# Changes to a minibinder against Pam3 gp18

The target is the cyanophage baseplate Pam3 plug gp18 domain-containing protein.

Target sequence: MANFYEIPFSPAPQAFRVTLSGVEYTLTVQYRAADDAGWMLDIADANGAPIIGGLPLVTGTDLLAPYAYLGLGGRLWVQGADNPDNTPTFDDLGVGSHVLWVTD

Starting binder sequence: PESKEEFMRLARRAERLVRRLRRVAGREDIRFGMIGFDEDEGHWYAALFRKVPSGLYEVSEVFRSSEELREFIRELERELREAQ

Structure prediction before any mutation:
Amino acid sequence: MANFYEIPFSPAPQAFRVTLSGVEYTLTVQYRAADDAGWMLDIADANGAPIIGGLPLVTGTDLLAPYAYLGLGGRLWVQGADNPDNTPTFDDLGVGSHVLWVTD
Amino acid sequence: PESKEEFMRLARRAERLVRRLRRVAGREDIRFGMIGFDEDEGHWYAALFRKVPSGLYEVSEVFRSSEELREFIRELERELREAQ
């Protein structure tokens, strides 16, 4: 059975440390305001060394599936505010929308 | 079998009530959202999360039916009335 955790983002550009399955990371989110507007996530290690950059926070998929070779130990899922399939908006990240860390 | 649309409607209502409890009753220890994906049945669950020492929120209770959500909503509405 999978274990579900929420990473508590706020709807603001931010960087913070989080421990995921016993390993500390620095997560940075920024909002891209172009035609493909959306929240983008960078994942770095505890020392700030980049691991994954420019990961769009979209729904309907495990965001880490293309990076399985990195062995991060979990999956990232995003669920929208009023409909779990809707991509988070500028104002609803971590308010009505949710970013989930999923482990086995 | 419950309608997916009704389940989602109730889950959104529960989430809004939890957000209000966080704001007006100081319940920052809880969050609520739809979670999970059953590949065989293709549906979502809803969950109450409680804050853990790491700063993440861990699943505390899972809701799989509209009836469970209606009972939960009644409890949330009661708690909110008493906090106001």

All structures and effects on binding described here come from a prediction model, not from laboratory measurement.

## Step 1: E58K

Introducing E58K is predicted to raise binding to the target. On binder strand 3, glutamate and lysine both lie against target Tyr5, so the contacts do not explain the gain. A positive charge may simply suit this acidic target better. The change is kept.

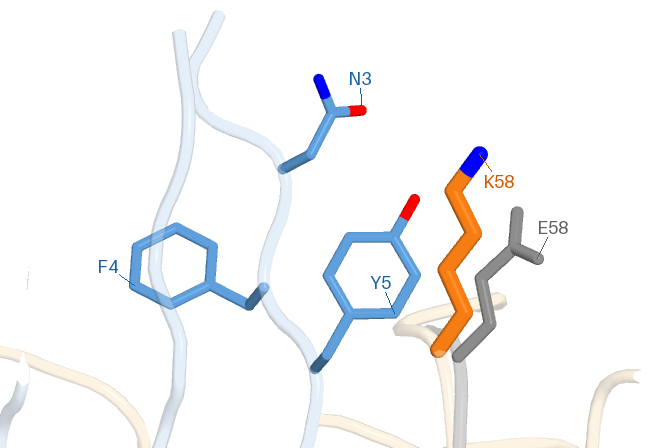
E58K beside target Asn3, Phe4 and Tyr5, with the old side chain gray, the new one orange and target residues blue. Only one of the repeated predictions is pictured each time, with dashes for its possible hydrogen bonds; the text goes by what most predictions agree on, which may be fewer bonds.

## Step 2: R31P+L56A+K58A

Our calculations indicate that R31P+L56A+K58A strongly disfavors complex formation. The variant cannot be placed reliably on the target. Binder Arg31, on strand 1, had supplied a salt bridge to target Glu6 and a hydrogen bond to the Gly94 backbone. Binder Leu56, on strand 3, had nestled among target Tyr5, Ile7, Val18 and Leu20. Losing either side chain, or Lys58, could be responsible. The changes are dropped.

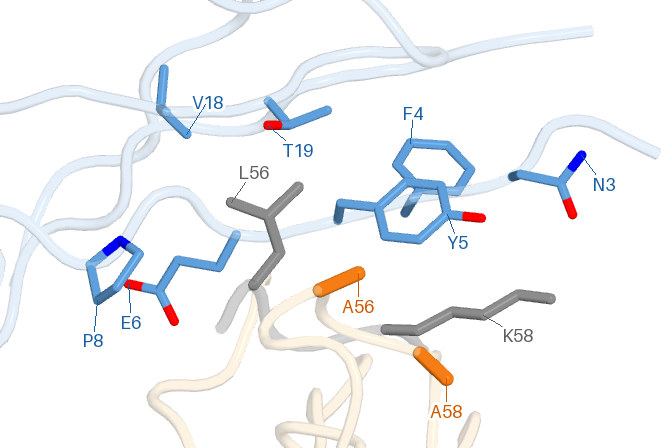
L56A and K58A, overlaid on the earlier design's pose, near target Tyr5, Glu6 and Val18.

## Step 3: K58P

K58P versus the best design so far: a large predicted binding advantage to the existing design. Proline still meets target Tyr5, and binder Arg31 and Tyr57 gain contacts. However, binder Glu15 loses its hydrogen bond to target His98, and binder Phe49 loses contact with target Phe4. Proline's constrained backbone probably distorts strand 3 just where its neighbors pair with the target's backbone. Lys58 stays.

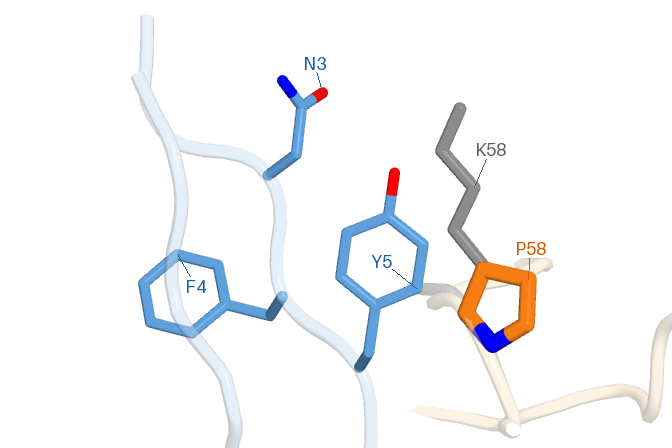
K58P beside target Asn3, Phe4 and Tyr5.

## Step 4: F49W

Computed against the best design so far, F49W is strongly negative for binding. Binder Phe49, on strand 2, fits against target Phe4, Tyr5, Glu6 and Leu100, whereas tryptophan yields no trustworthy arrangement of the complex. Its larger ring system may not fit this space. Phe49 stays.

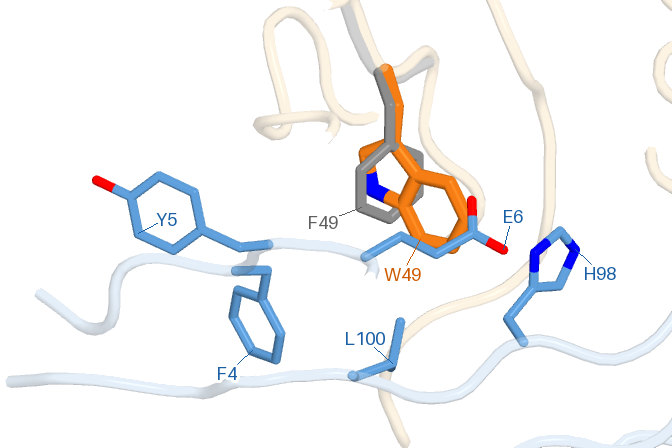
F49W with target Phe4, Tyr5, Glu6, His98 and Leu100.

## Step 5: R19Q+G33A+V52I

The R19Q+G33A+V52I variant is expected to bind more strongly than the best design so far. On binder helix 1, Arg19 only grazed target Val95, while Gln19 hydrogen-bonds to its backbone. On strand 1, Ala33 sets a methyl group against target His98, which glycine hardly reached. On strand 2, Ile52 extends to target Tyr5, where valine had no lasting contact. Any of these could contribute, and all are carried forward.

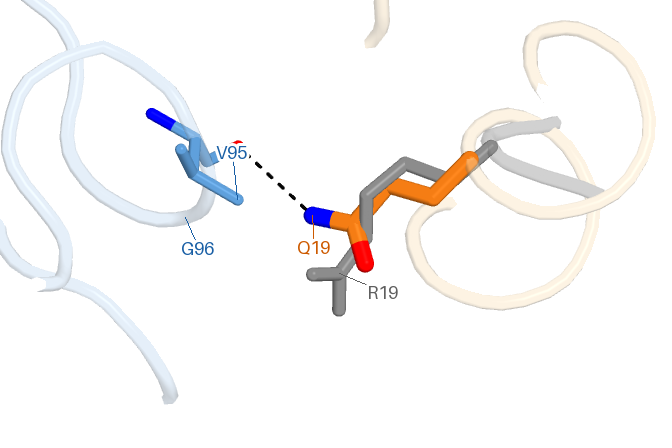
R19Q beside target Val95 and Gly96.

## Step 6: E15T+Q19R+L56H

Introducing E15T+Q19R+L56H is predicted to lower binding sharply. No dependable binding position emerges. The changes replace the helix 1 side chains that hydrogen-bond to target His98 and Val95, and put a polar ring where binder Leu56 met a hydrophobic patch. Their effects cannot be separated, and none is kept.

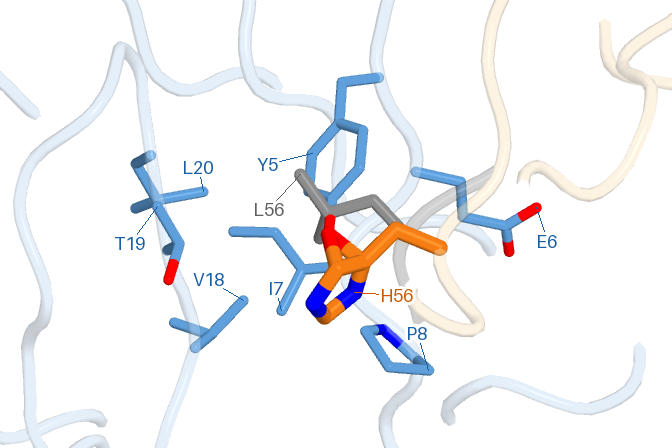
L56H near target Tyr5, Ile7, Val18 and Leu20.

## Step 7: V59Y

Our calculations indicate that V59Y is roughly neutral toward complex formation. On binder strand 3, tyrosine preserves valine's backbone pairing and side-chain contact with target Phe4. It also touches target Asn3 and hydrogen-bonds to the Ala2 backbone, and further contacts appear elsewhere. A richer set of contacts thus need not improve a design. Val59 stays.

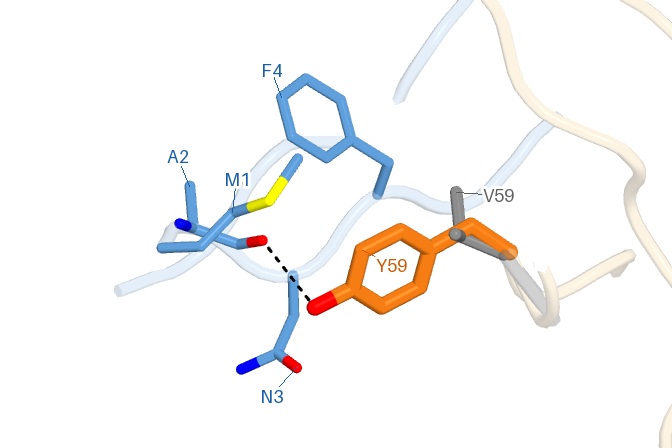
V59Y with target Met1, Ala2, Asn3 and Phe4.

## Step 8: L56F

L56F versus the best design so far: the existing design has the advantage in predicted binding. Phenylalanine covers leucine's patch and also reaches target Pro8. Binder Arg31 and Tyr57 lose their own contact with that proline, although Arg31 gains hydrogen bonds to target Val95 and His98. The bulkier ring seems to unsettle the surrounding fit. Leu56 stays.

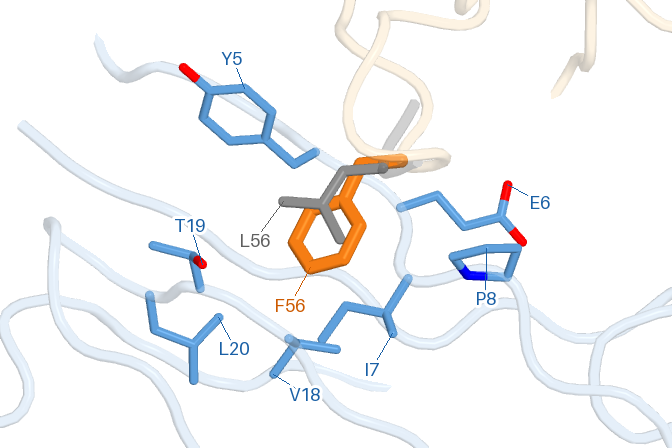
L56F among target Tyr5, Ile7, Pro8, Val18 and Leu20.

## Step 9: Q19M+M34W+Y57F

Computed against the best design so far, Q19M+M34W+Y57F is negative for binding. Binder Met19 touches target Val95 but gives up the hydrogen bond. Binder Trp34, on strand 1, keeps contact with target Pro84 and adds packing and a backbone hydrogen bond to Gln79. Binder Phe57 retains tyrosine's contacts with target Glu6 and Pro8. The lost hydrogen bond is a plausible cause, though not tested alone. The changes are dropped.

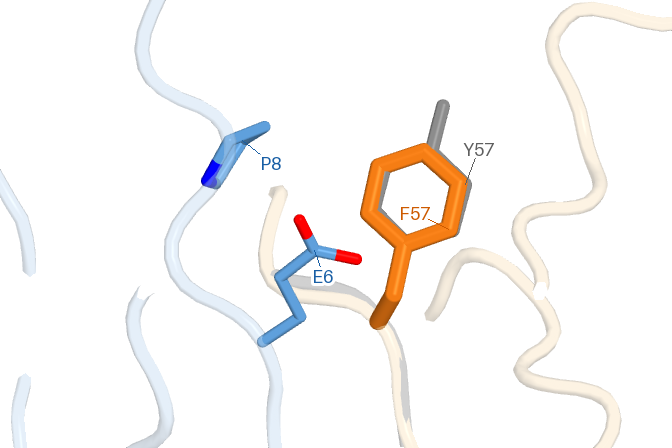
Y57F beside target Glu6 and Pro8.

## Step 10: F49Y

The F49Y variant is expected to bind far more weakly than the best design so far. Tyrosine meets the same target residues, Phe4, Tyr5, Glu6 and Leu100, so the contacts offer no explanation. Taken with F49W, this suggests a snug site, where an added hydroxyl is crowded or buried without a partner. Phe49 stays.

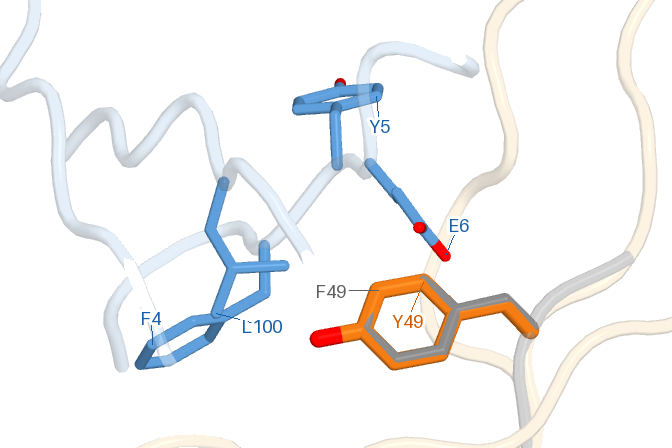
F49Y among target Phe4, Tyr5, Glu6 and Leu100.

## Step 11: A33G+Y45R+K58E

Introducing A33G+Y45R+K58E is predicted to lower binding. Binder Gly33 scarcely reaches target His98. On binder strand 2, Tyr45 had rested against target Met1, while arginine only brushes target Phe4. Binder Glu58 keeps contact with target Tyr5 but reverses the favorable change of step 1, so it probably shares the blame. New helix 1 contacts, including a salt bridge from binder Arg12 to target Asp82, do not compensate. Nothing is kept.

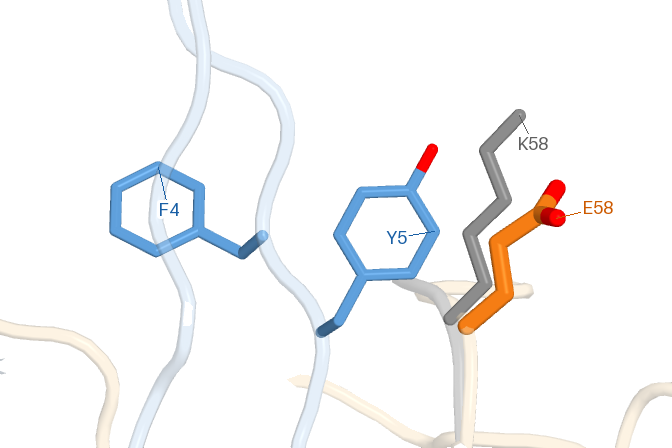
K58E beside target Phe4 and Tyr5.

## Step 12: A47G+V59L+S66F

Our calculations indicate that A47G+V59L+S66F favors complex formation. Binder Leu59 pairs with the backbone of target Phe4 and leans against that residue, just as valine did. Binder positions 47, on strand 2, and 66, on helix 2, make no persistent target contact before or after. The contacts leave the gain unexplained, though a better fit by leucine or an adjustment within the binder is possible. All three changes are carried forward.

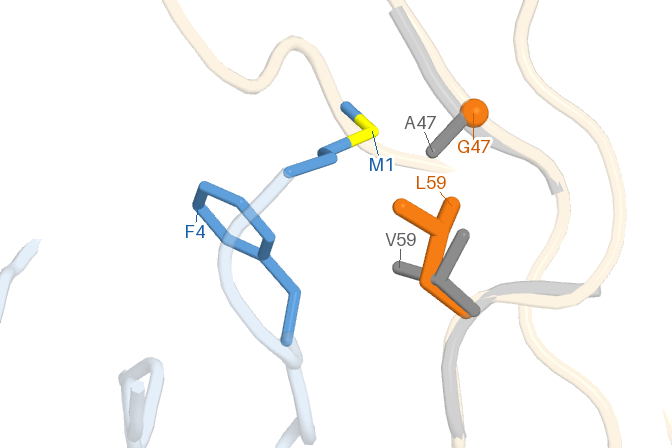
V59L and A47G with target Met1 and Phe4.

## Step 13: A33G+K51P+K58E

A33G+K51P+K58E versus the best design so far: modelled binding gives the advantage to the existing design. Binder Gly33 again nearly loses target His98, Glu58 remains beside target Tyr5, and position 51, on strand 2, has no stable target contact either way. Binder Ser54 gains backbone pairing with target Thr19, while binder Met34 parts from target Pro84. The reversions shared with step 11 are likely contributors, though proline may also strain the strand. The changes are dropped.

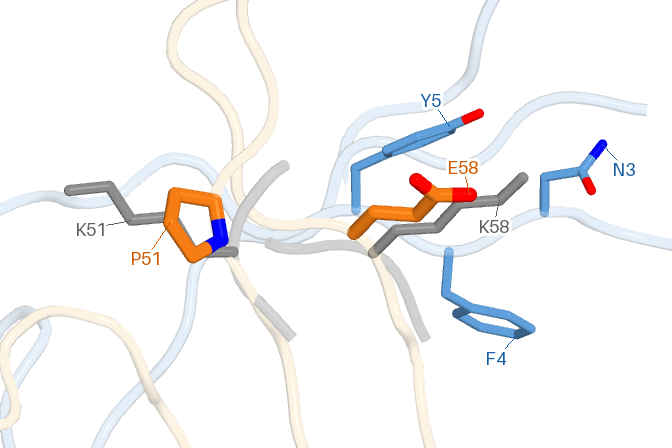
K58E and K51P with target Asn3, Phe4 and Tyr5.

## Step 14: F49N

Computed against the best design so far, F49N is negative for binding. Asparagine hydrogen-bonds to target Glu6 but gives up the ring's broad packing. The setback is milder than those from tryptophan and tyrosine on earlier designs, suggesting that underfilling this site costs less than overfilling it. Phe49 stays.

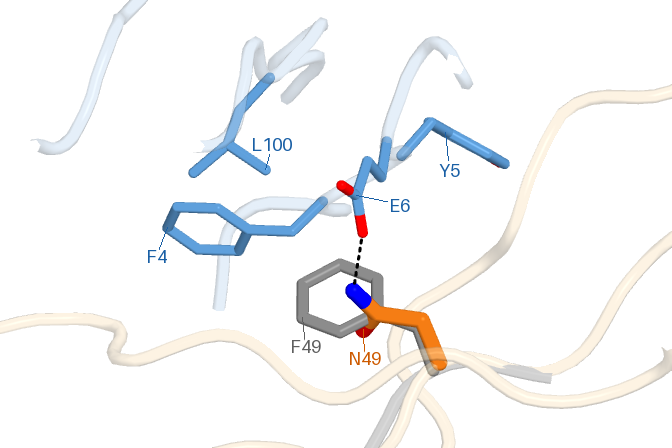
F49N among target Phe4, Tyr5, Glu6 and Leu100.

## Step 15: R12E+I52L+V62T

The R12E+I52L+V62T variant is expected to bind more weakly than the best design so far. Binder Arg12, on helix 1, hydrogen-bonds to the backbone of target Asp82; glutamate loses that bond and brings like charges together. Binder Leu52 still touches target Tyr5, but binder Leu56 no longer does. On binder strand 3, Thr62 loses valine's contact with target Met1. Repulsion and poorer packing may both matter. None of the changes is kept.

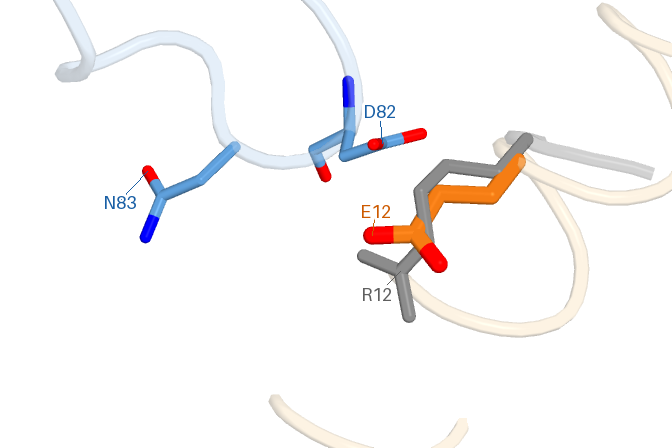
R12E beside target Asp82 and Asn83.

## Step 16: L56K

Introducing L56K is predicted to lower binding greatly. The model no longer settles on a credible complex. Lysine would bring a charge into the largely nonpolar patch of target Tyr5, Ile7, Val18 and Leu20, where shedding its surrounding water is probably too costly. Leu56 stays.

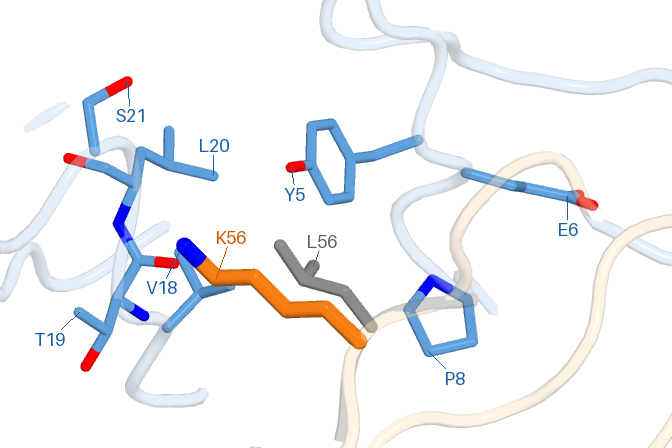
L56K, overlaid on the earlier design's pose, near target Tyr5, Val18 and Leu20.

## The final design and what the target wants

The best design overall comes from step 12 and carries R19Q+G33A+A47G+V52I+E58K+V59L+S66F. Its predicted binding is far better than the starting design's, and its interface is modelled with confidence.

Final binder sequence: PESKEEFMRLARRAERLVQRLRRVAGREDIRFAMIGFDEDEGHWYAGLFRKIPSGLYKLSEVFRSFEELREFIRELERELREAQ

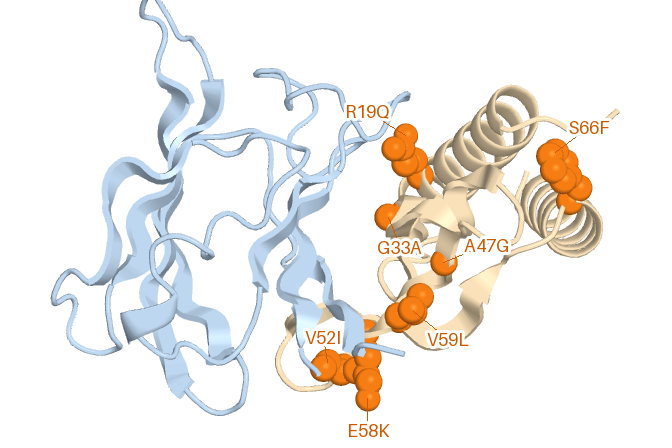
The whole final complex, with the target pale blue, the binder pale orange and side chains that differ from the start as orange spheres.

The predictions favor a binder strand that pairs, through the backbone of positions 57 and 59, with target Glu6 and Phe4. Between them, binder position 58 does better with lysine than with glutamate. Nearby nonpolar side chains appear to need a close fit in size: binder Phe49 against target Phe4, Tyr5, Glu6 and Leu100, and binder Leu56 against target Tyr5, Ile7, Val18 and Leu20. Binder position 59 is more tolerant, accepting valine, tyrosine or leucine.

Around this core, the favored design has polar contacts from binder Arg12 and Arg16 to target Asp82, from binder Glu15 to target His98, and from binder Arg31 to target Glu6. Binder Met8, Met34 and Trp44 gather around target Pro84. A hydrogen-bonding Gln19, a small Ala33 and a hydrophobic Ile52 in the binder are supported as a group.

The predictions argue against proline at binder position 58, larger rings or a small polar residue at 49, and lysine or phenylalanine at 56. With less certainty, they also discourage an acidic side chain facing target Asp82.